# Editing a minibinder against a Mesorhizobium carrier domain protein

The target is a carrier domain-containing protein from Mesorhizobium sp.

Target sequence: MGGMKLIREVYTGVDWPLLDSFGEHRPSRLMQDQVTEAIYAAIEEVNLQLPHEQRLEKSLQTRFFGPDGSGLDSLGLVNLIVLVEQKVEEHAGKSISLVNDEVMSLSDSPFESVAKLSNFITSQLQS

Starting binder sequence: DEPRARAREIFFLLFLAYQFINSEDIEGKRAIRERLREYLKTNDTPEARTVYDFMREKIEKMSQ

Backbone model:
Amino acid sequence: MGGMKLIREVYTGVDWPLLDSFGEHRPSRLMQDQVTEAIYAAIEEVNLQLPHEQRLEKSLQTRFFGPDGSGLDSLGLVNLIVLVEQKVEEHAGKSISLVNDEVMSLSDSPFESVAKLSNFITSQLQS
Amino acid sequence: DEPRARAREIFFLLFLAYQFINSEDIEGKRAIRERLREYLKTNDTPEARTVYDFMREKIEKMSQ
């Protein structure tokens, strides 16, 4: 049952292509939709490493972690967060860090669901 | 409340694991592993043990 393979270890050897020729010439008014799509891309990669019964749905209502023990464990959650940081950087061209002392002290964690995470990231990118 | 205790543990382990993967040198990674070892002395849970084994494996590979 070992821990999930962390993308950062594999990712350092991969050269990501510069692909984005479609969004650069259009008004960028749906940033939250782009953030949500980045989160879905991260979910898709995490799901490749999960048993079928533990896979996450690509939905705004999807919970990553519940107080009742449902959802991802700690390694799964950190792997997802690192992937989300990478996908957002690919889409928005901005480096973000989602885990720090201030975020970890919040009573309403942005890591509980897709919707909360999307809102949090969007606000970070727009500040 | 047990759900809140689990959430606090998950967030603690998340924080340690995140710091671990972002630490650049092996001594920094070892220090973080030792923090988790201290936690395990009084909180020996499956989640904490899984994160600990992950850290051990990564440090071992770096030492080769």

All structures and outcomes here are computed predictions, not measurements, and real binding may differ.

## 1. What does T50→I do on helix 3?

It gives a predicted loss against the starting design. The binder's T50 only grazes target L75, and isoleucine would put a larger, fully nonpolar side chain beside that leucine. Yet the edited binder cannot be placed on the target with confidence, so the contacts do not explain the loss. T50 stays.

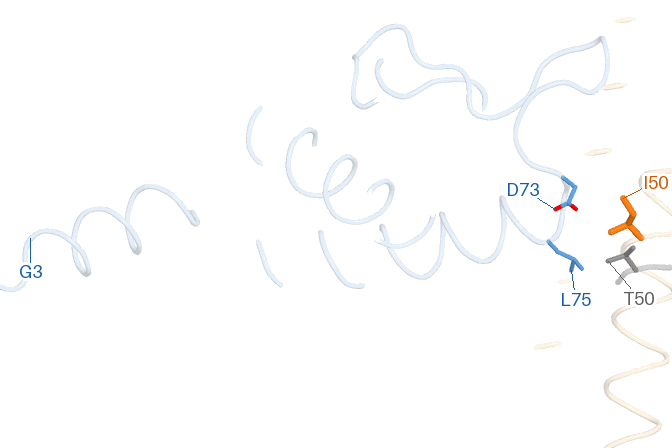
T50→I near target D73 and L75, with the old side chain in gray, the new one in orange and target residues in blue. These views use one predicted model apiece and draw its polar contacts as dashes; the text follows the consensus of the predictions, so the two can differ.

## 2. How does Y18→F fare on helix 1?

The result is a predicted loss. The binder's Y18 rests against target V78, I81, E85 and V99, and hydrogen bonds to target E85 and S97. Phenylalanine keeps the ring but lacks the hydroxyl, and this design has no reliable binding position. The hydrogen bonds may help to seat the helix.

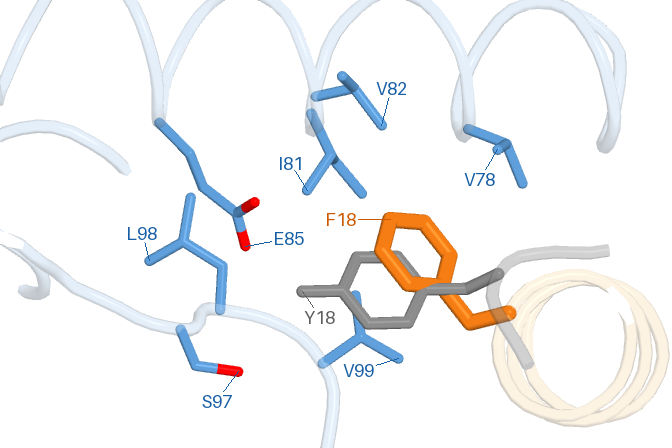
Y18→F among target V78, I81, E85, S97 and V99.

## 3. What happens with V51→Y?

This helix 3 edit is a predicted loss. The binder's V51 makes a compact hydrophobic contact with target L75, while tyrosine leaves the arrangement of the complex uncertain. A large ring may be a poor match for the space that valine occupies.

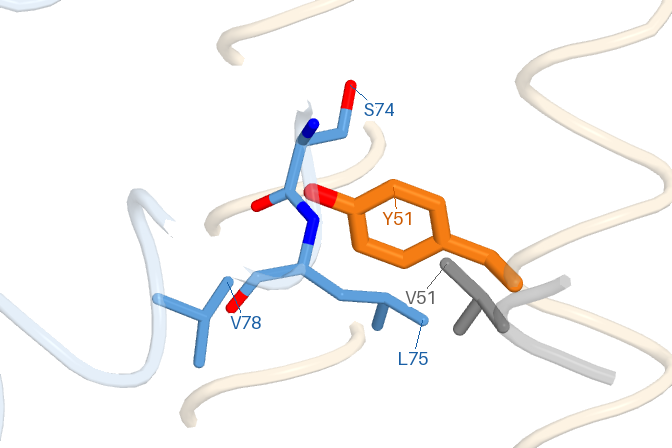
V51→Y beside target S74, L75 and V78.

## 4. What is the effect of N22→S?

The prediction is essentially unchanged. Neither asparagine nor the shorter serine makes lasting contact with the target from this spot on helix 1, which probably explains why the exchange matters so little. The starting design remains the best design so far.

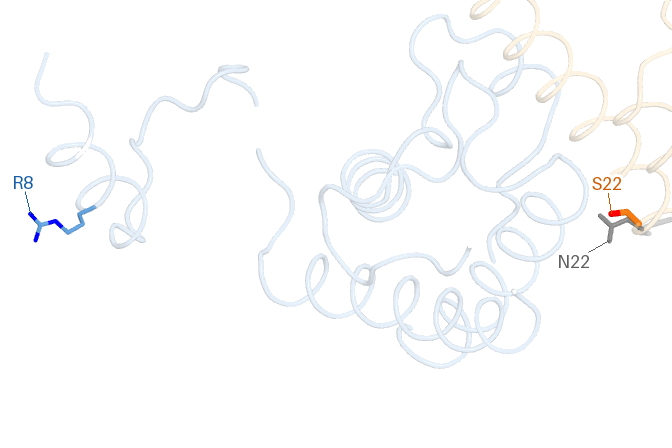
N22→S with target R8 shown.

## 5. How does the binder respond to Y18→L?

It shows a predicted loss. Leucine is hydrophobic, as are target V78, I81 and V99, but it has neither tyrosine's flat ring nor a group that can hydrogen bond to target E85 and S97. No dependable complex emerges, suggesting that a greasy side chain alone is insufficient here.

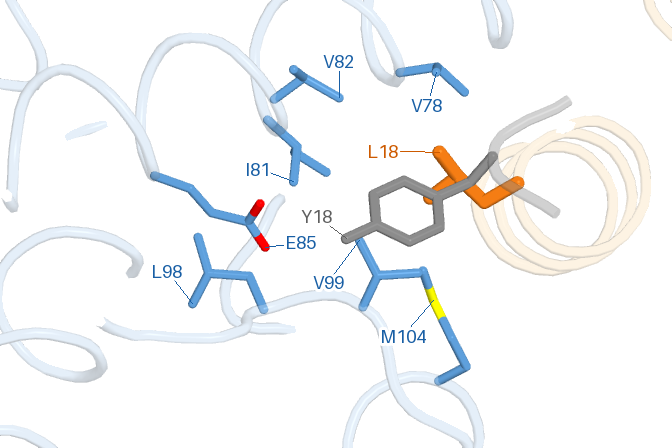
Y18→L among target V78, I81, E85 and V99.

## 6. What comes of a larger ring, Y18→W?

A predicted loss follows, and the binder's placement becomes uncertain. Tryptophan can donate a hydrogen bond, but its donor sits on the side of a broad double ring. It may be unable to reach target E85 and S97 as tyrosine's hydroxyl does.

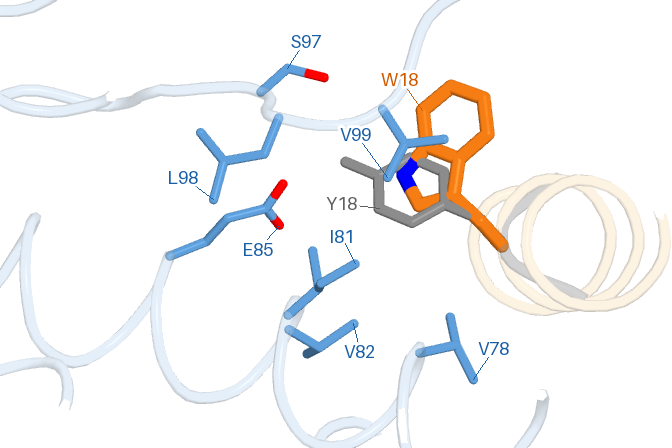
Y18→W, with the variant laid onto the earlier design's pose, near target V78, E85, S97 and V99.

## 7. What does a shorter acid, E9→D, do?

This design comes out as a predicted loss. The binder's E9, on helix 1, has no persistent target contact, yet with aspartate the complex is no longer confidently modelled. The contacts offer no explanation. Aspartate generally favors helices less than glutamate does, so an effect on the binder's own structure is possible.

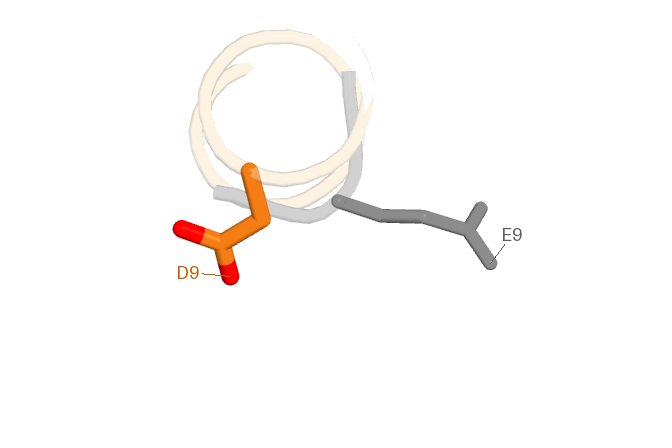
E9→D, with no target residue close enough to be drawn.

## 8. How does Y18→H compare?

Histidine brings a predicted loss, with no trustworthy placement of the binder. Its ring can hydrogen bond, but it is shorter and more polar than tyrosine. It plausibly cannot both cover target V78, I81 and V99 and reach target E85 and S97. Y18 stays.

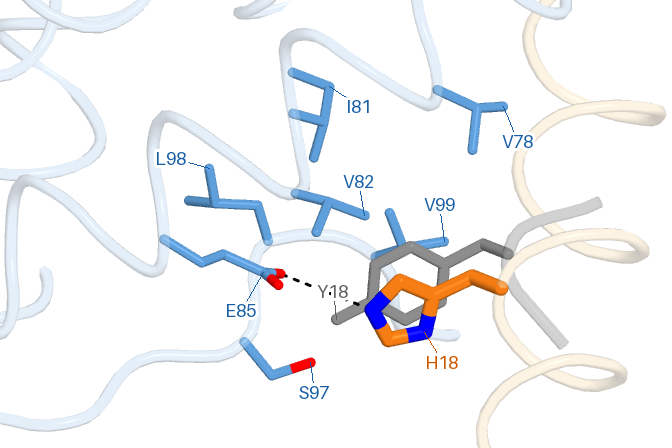
Y18→H among target V78, I81, E85, S97 and V99.

## 9. What follows from F54→M?

The edit is a predicted loss, so the starting design is still the best design so far. On helix 3, the binder's F54 lies against target L75. Methionine is also nonpolar, but its flexible chain may support that leucine less well than a rigid ring. The edited complex is too uncertain to confirm this.

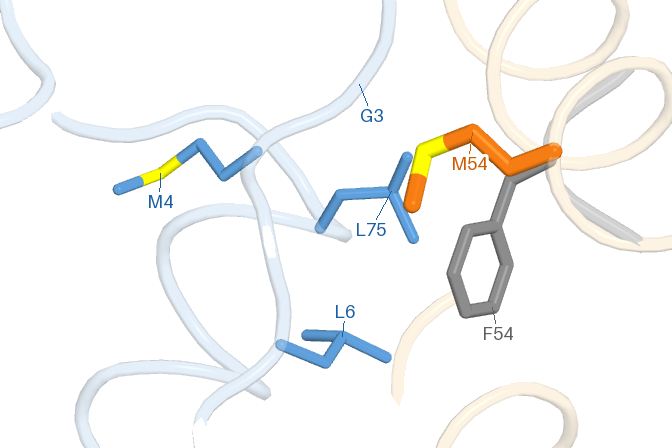
F54→M, with the variant laid onto the earlier design's pose, near target M4, L6 and L75.

## 10. What does L14→M do on helix 1?

It produces a large predicted gain. The binder's L14 sits in a hydrophobic patch formed by target L77, V78, I81, M104 and F111. Methionine keeps all of these contacts and also reaches target V99. Its longer, unbranched chain probably follows the shape of the patch better than forked leucine. M14 is carried forward in the new best design so far.

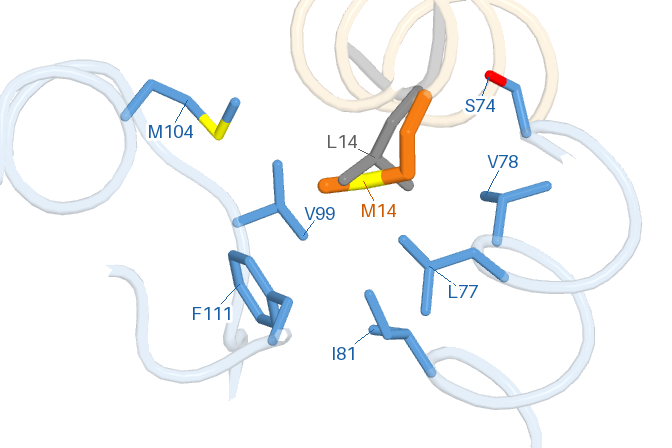
L14→M among target L77, V78, I81, V99, M104 and F111.

## 11. With M14 in place, how does Y18→W fare?

The outcome is a large predicted loss. In the best design so far, Y18 touches target V78, V82, E85 and V99 and hydrogen bonds to target E85 and S97. Tryptophan retains only the V99 contact. The binder's M14 also loses target V99, and its I21 loses target V78, suggesting that the bulky ring disturbs how helix 1 lies.

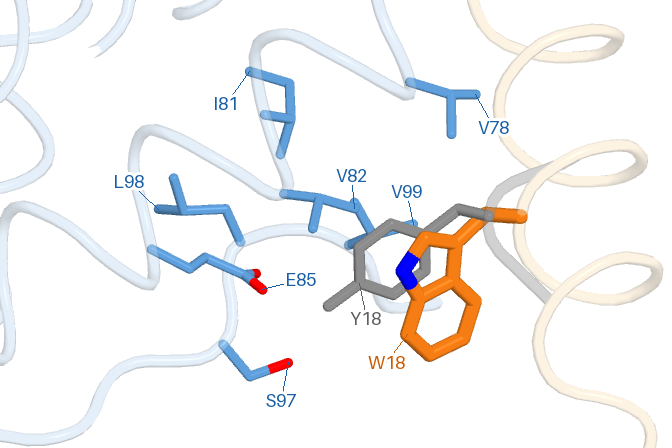
Y18→W among target V78, V82, E85, S97 and V99.

## 12. What happens with E47→T?

This helix 3 edit causes a large predicted loss. The binder's E47 lies against target D73 and S74, hydrogen bonding to both the backbone and side chain of S74. Threonine removes a negative charge close to the negative D73, but the binder no longer settles into a clear position. Threonine may be too short to keep the S74 bonds, and its branching is less suited to a helix.

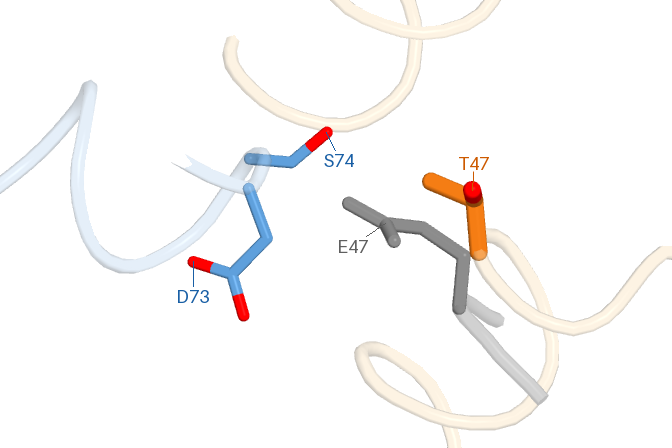
E47→T beside target D73 and S74.

## 13. What does Y18→F do alongside M14?

A large predicted loss results. Phenylalanine still touches target V82 and V99, but gives up contact with target V78 and the hydrogen bonds to target E85 and S97. The binder's I21 also loses V78. Because the edit removes only the hydroxyl, it points to that group as an anchor for this stretch of helix 1.

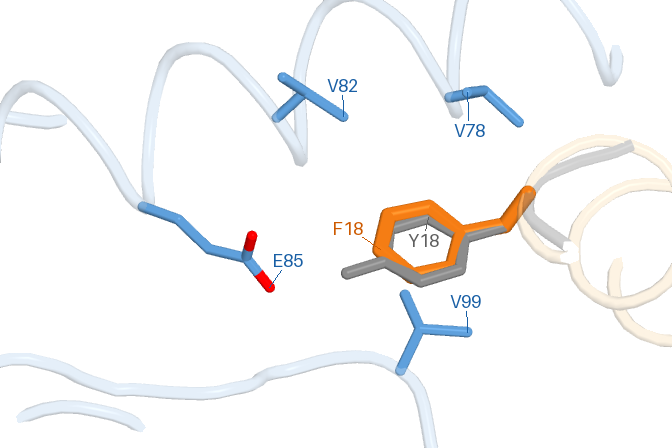
Y18→F, with the old binder laid onto the new pose, near target V78, V82, E85 and V99.

## 14. What comes of a positive charge, N22→K?

The answer is a predicted gain. The binder's N22 has no stable partner on the target, whereas lysine forms a salt bridge with target E85, the same glutamate that the binder's Y18 engages. Length and charge together probably provide what asparagine and serine cannot. K22 joins M14 in the best design so far.

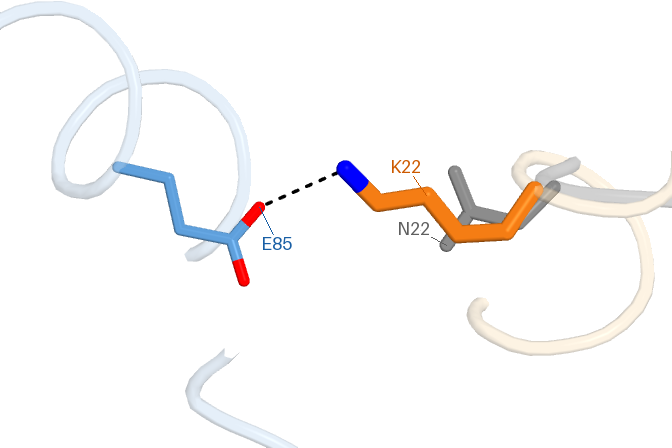
N22→K beside target E85.

## 15. How does A7→E fare on helix 1?

The predicted outcome stays about level. The binder's A7 only brushes target F65. Glutamate makes fuller contact with that ring, but brings its charge near the negative target E112. Elsewhere, binder E47 gains contact with target S74, while binder P3 loses target P67 and binder R6 loses its hydrogen bond to the backbone of target G69. These changes may cancel out, and A7 is kept.

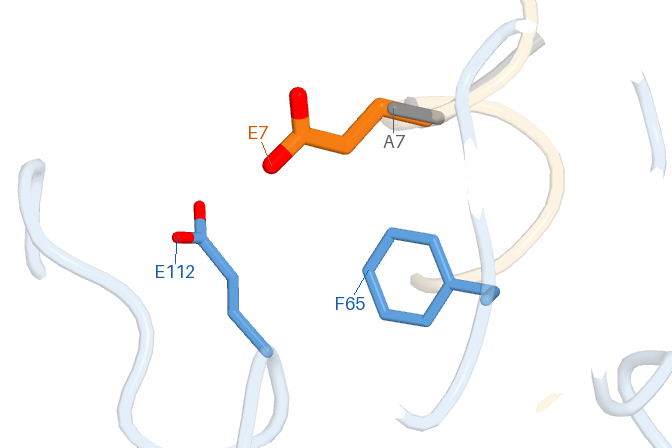
A7→E near target F65 and E112.

## 16. With M14 and K22 present, what does V51→Y do?

It leads to a large predicted loss. Tyrosine keeps valine's contact with target L75 and adds hydrogen bonds to target S74 and the L75 backbone. Binder M14 and K22 also pick up target S74 and V82, respectively. However, binder P3 loses target P67, and binder R6 loses its hold on target G69. Accommodating the ring may shift the binder at a cost that the new bonds cannot repay.

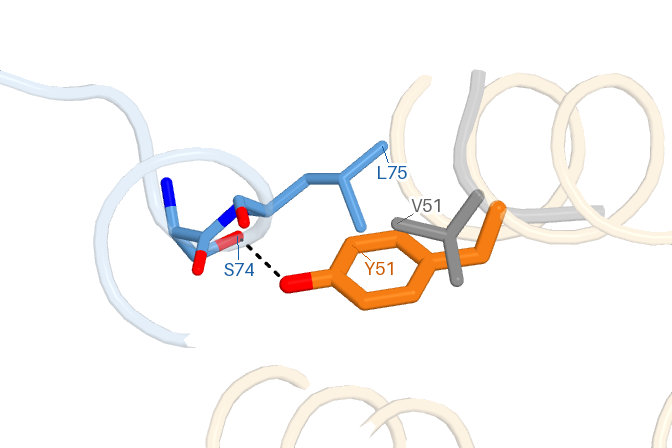
V51→Y beside target S74 and L75.

## 17. What is the effect of I10→H?

This helix 1 edit registers a predicted loss. The binder's I10 hydrogen bonds through its backbone to target S74. Histidine keeps that bond, touches target F65, D73 and S74, and adds hydrogen bonds to target S74 and the backbone of target L72. Meanwhile, binder R6 loses its contact and hydrogen bond with target G69. That loss, or the cost of burying a polar ring, may outweigh the additions.

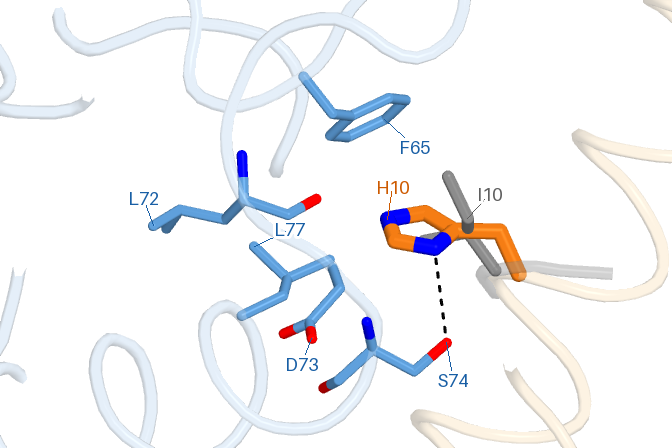
I10→H among target F65, L72, D73 and S74.

## 18. How does the binder respond to E47→N?

It shows a predicted gain. In the best design so far, which now includes K22, E47 has no consistent target contact. Asparagine hydrogen bonds to both the backbone and side chain of target S74. Its neutral amide may supply bonds that threonine cannot, without putting a like charge near target D73.

Binder T50 also settles against target L75, although binder V51 eases away from it and binder M14 loses target I81. N47 is carried forward with M14 and K22.

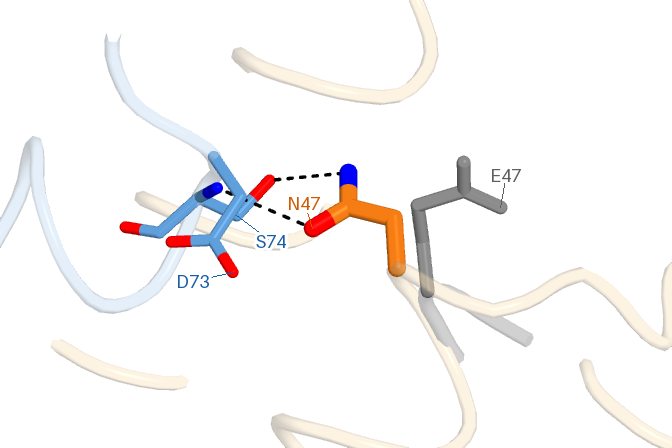
E47→N beside target D73 and S74.

## 19. What does a smaller side chain, V51→A, do?

The edit brings a large predicted loss, so V51 stays. At this point the binder's V51 makes only glancing contact with target S74 and L75, and alanine still skims L75. So small a change in contacts does not explain the result. Valine may instead fill space that keeps helix 3 in position, a role for which alanine would be too small and tyrosine too large.

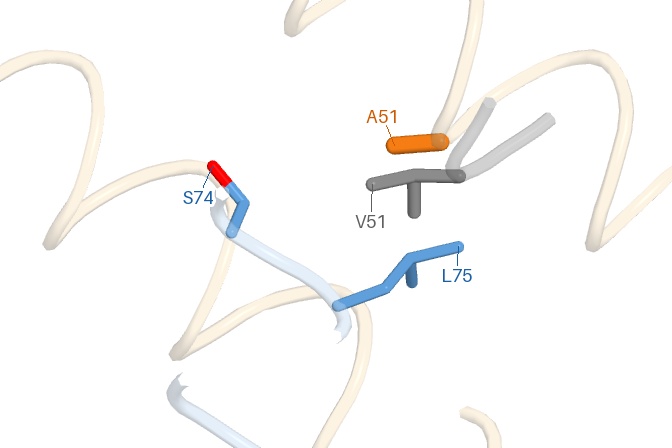
V51→A beside target S74 and L75.

## The final design

The best design overall combines L14→M, N22→K and E47→N. It is a large predicted gain over the start, and its interface is modelled with confidence.

Final binder sequence: DEPRARAREIFFLMFLAYQFIKSEDIEGKRAIRERLREYLKTNDTPNARTVYDFMREKIEKMSQ

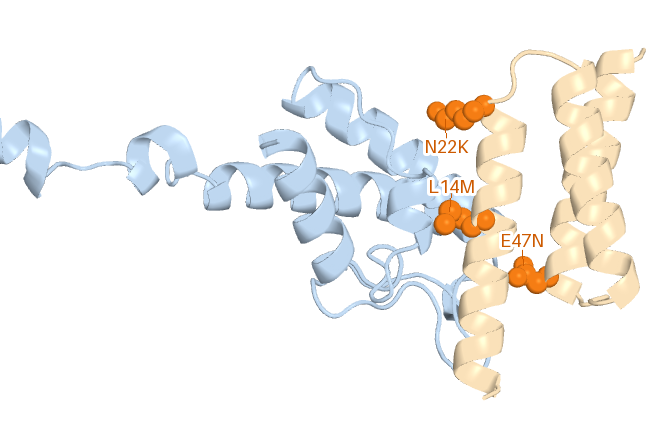
The whole final complex, with the target in pale blue, the binder in pale orange and the side chains that differ from the start as orange spheres.

## What this target wants from a binder

The predictions favor a helix that lays a hydrophobic face across the target's nonpolar patch. At its center, binder position 14 does better with flexible methionine than with leucine, contacting target L77, V78, V99, M104 and F111. The binder's F11 and F15 add aromatic contacts, and its A17 and I21 cover target V78, though no edit tests these positions. Near the start of the helix, binder P3, R6 and I10 meet target P67, G69 and F65, respectively.

Around that core, the predictions favor precisely placed polar groups. Binder position 18 prefers tyrosine to every alternative tried, apparently because its ring covers nonpolar residues while its hydroxyl reaches target E85 and S97. Lysine at position 22 pairs with the same E85. On helix 3, neutral asparagine at position 47 bonds to target S74, binder T50 and F54 rest against target L75, and position 51 prefers medium-sized valine.

The predictions disfavor replacing the binder's Y18 or resizing its V51, along with the edits E9→D, I10→H, E47→T, T50→I and F54→M. Extra hydrogen bonds are no guarantee of a predicted gain, and a residue with little target contact can still matter, so each edit is best judged across the whole interface.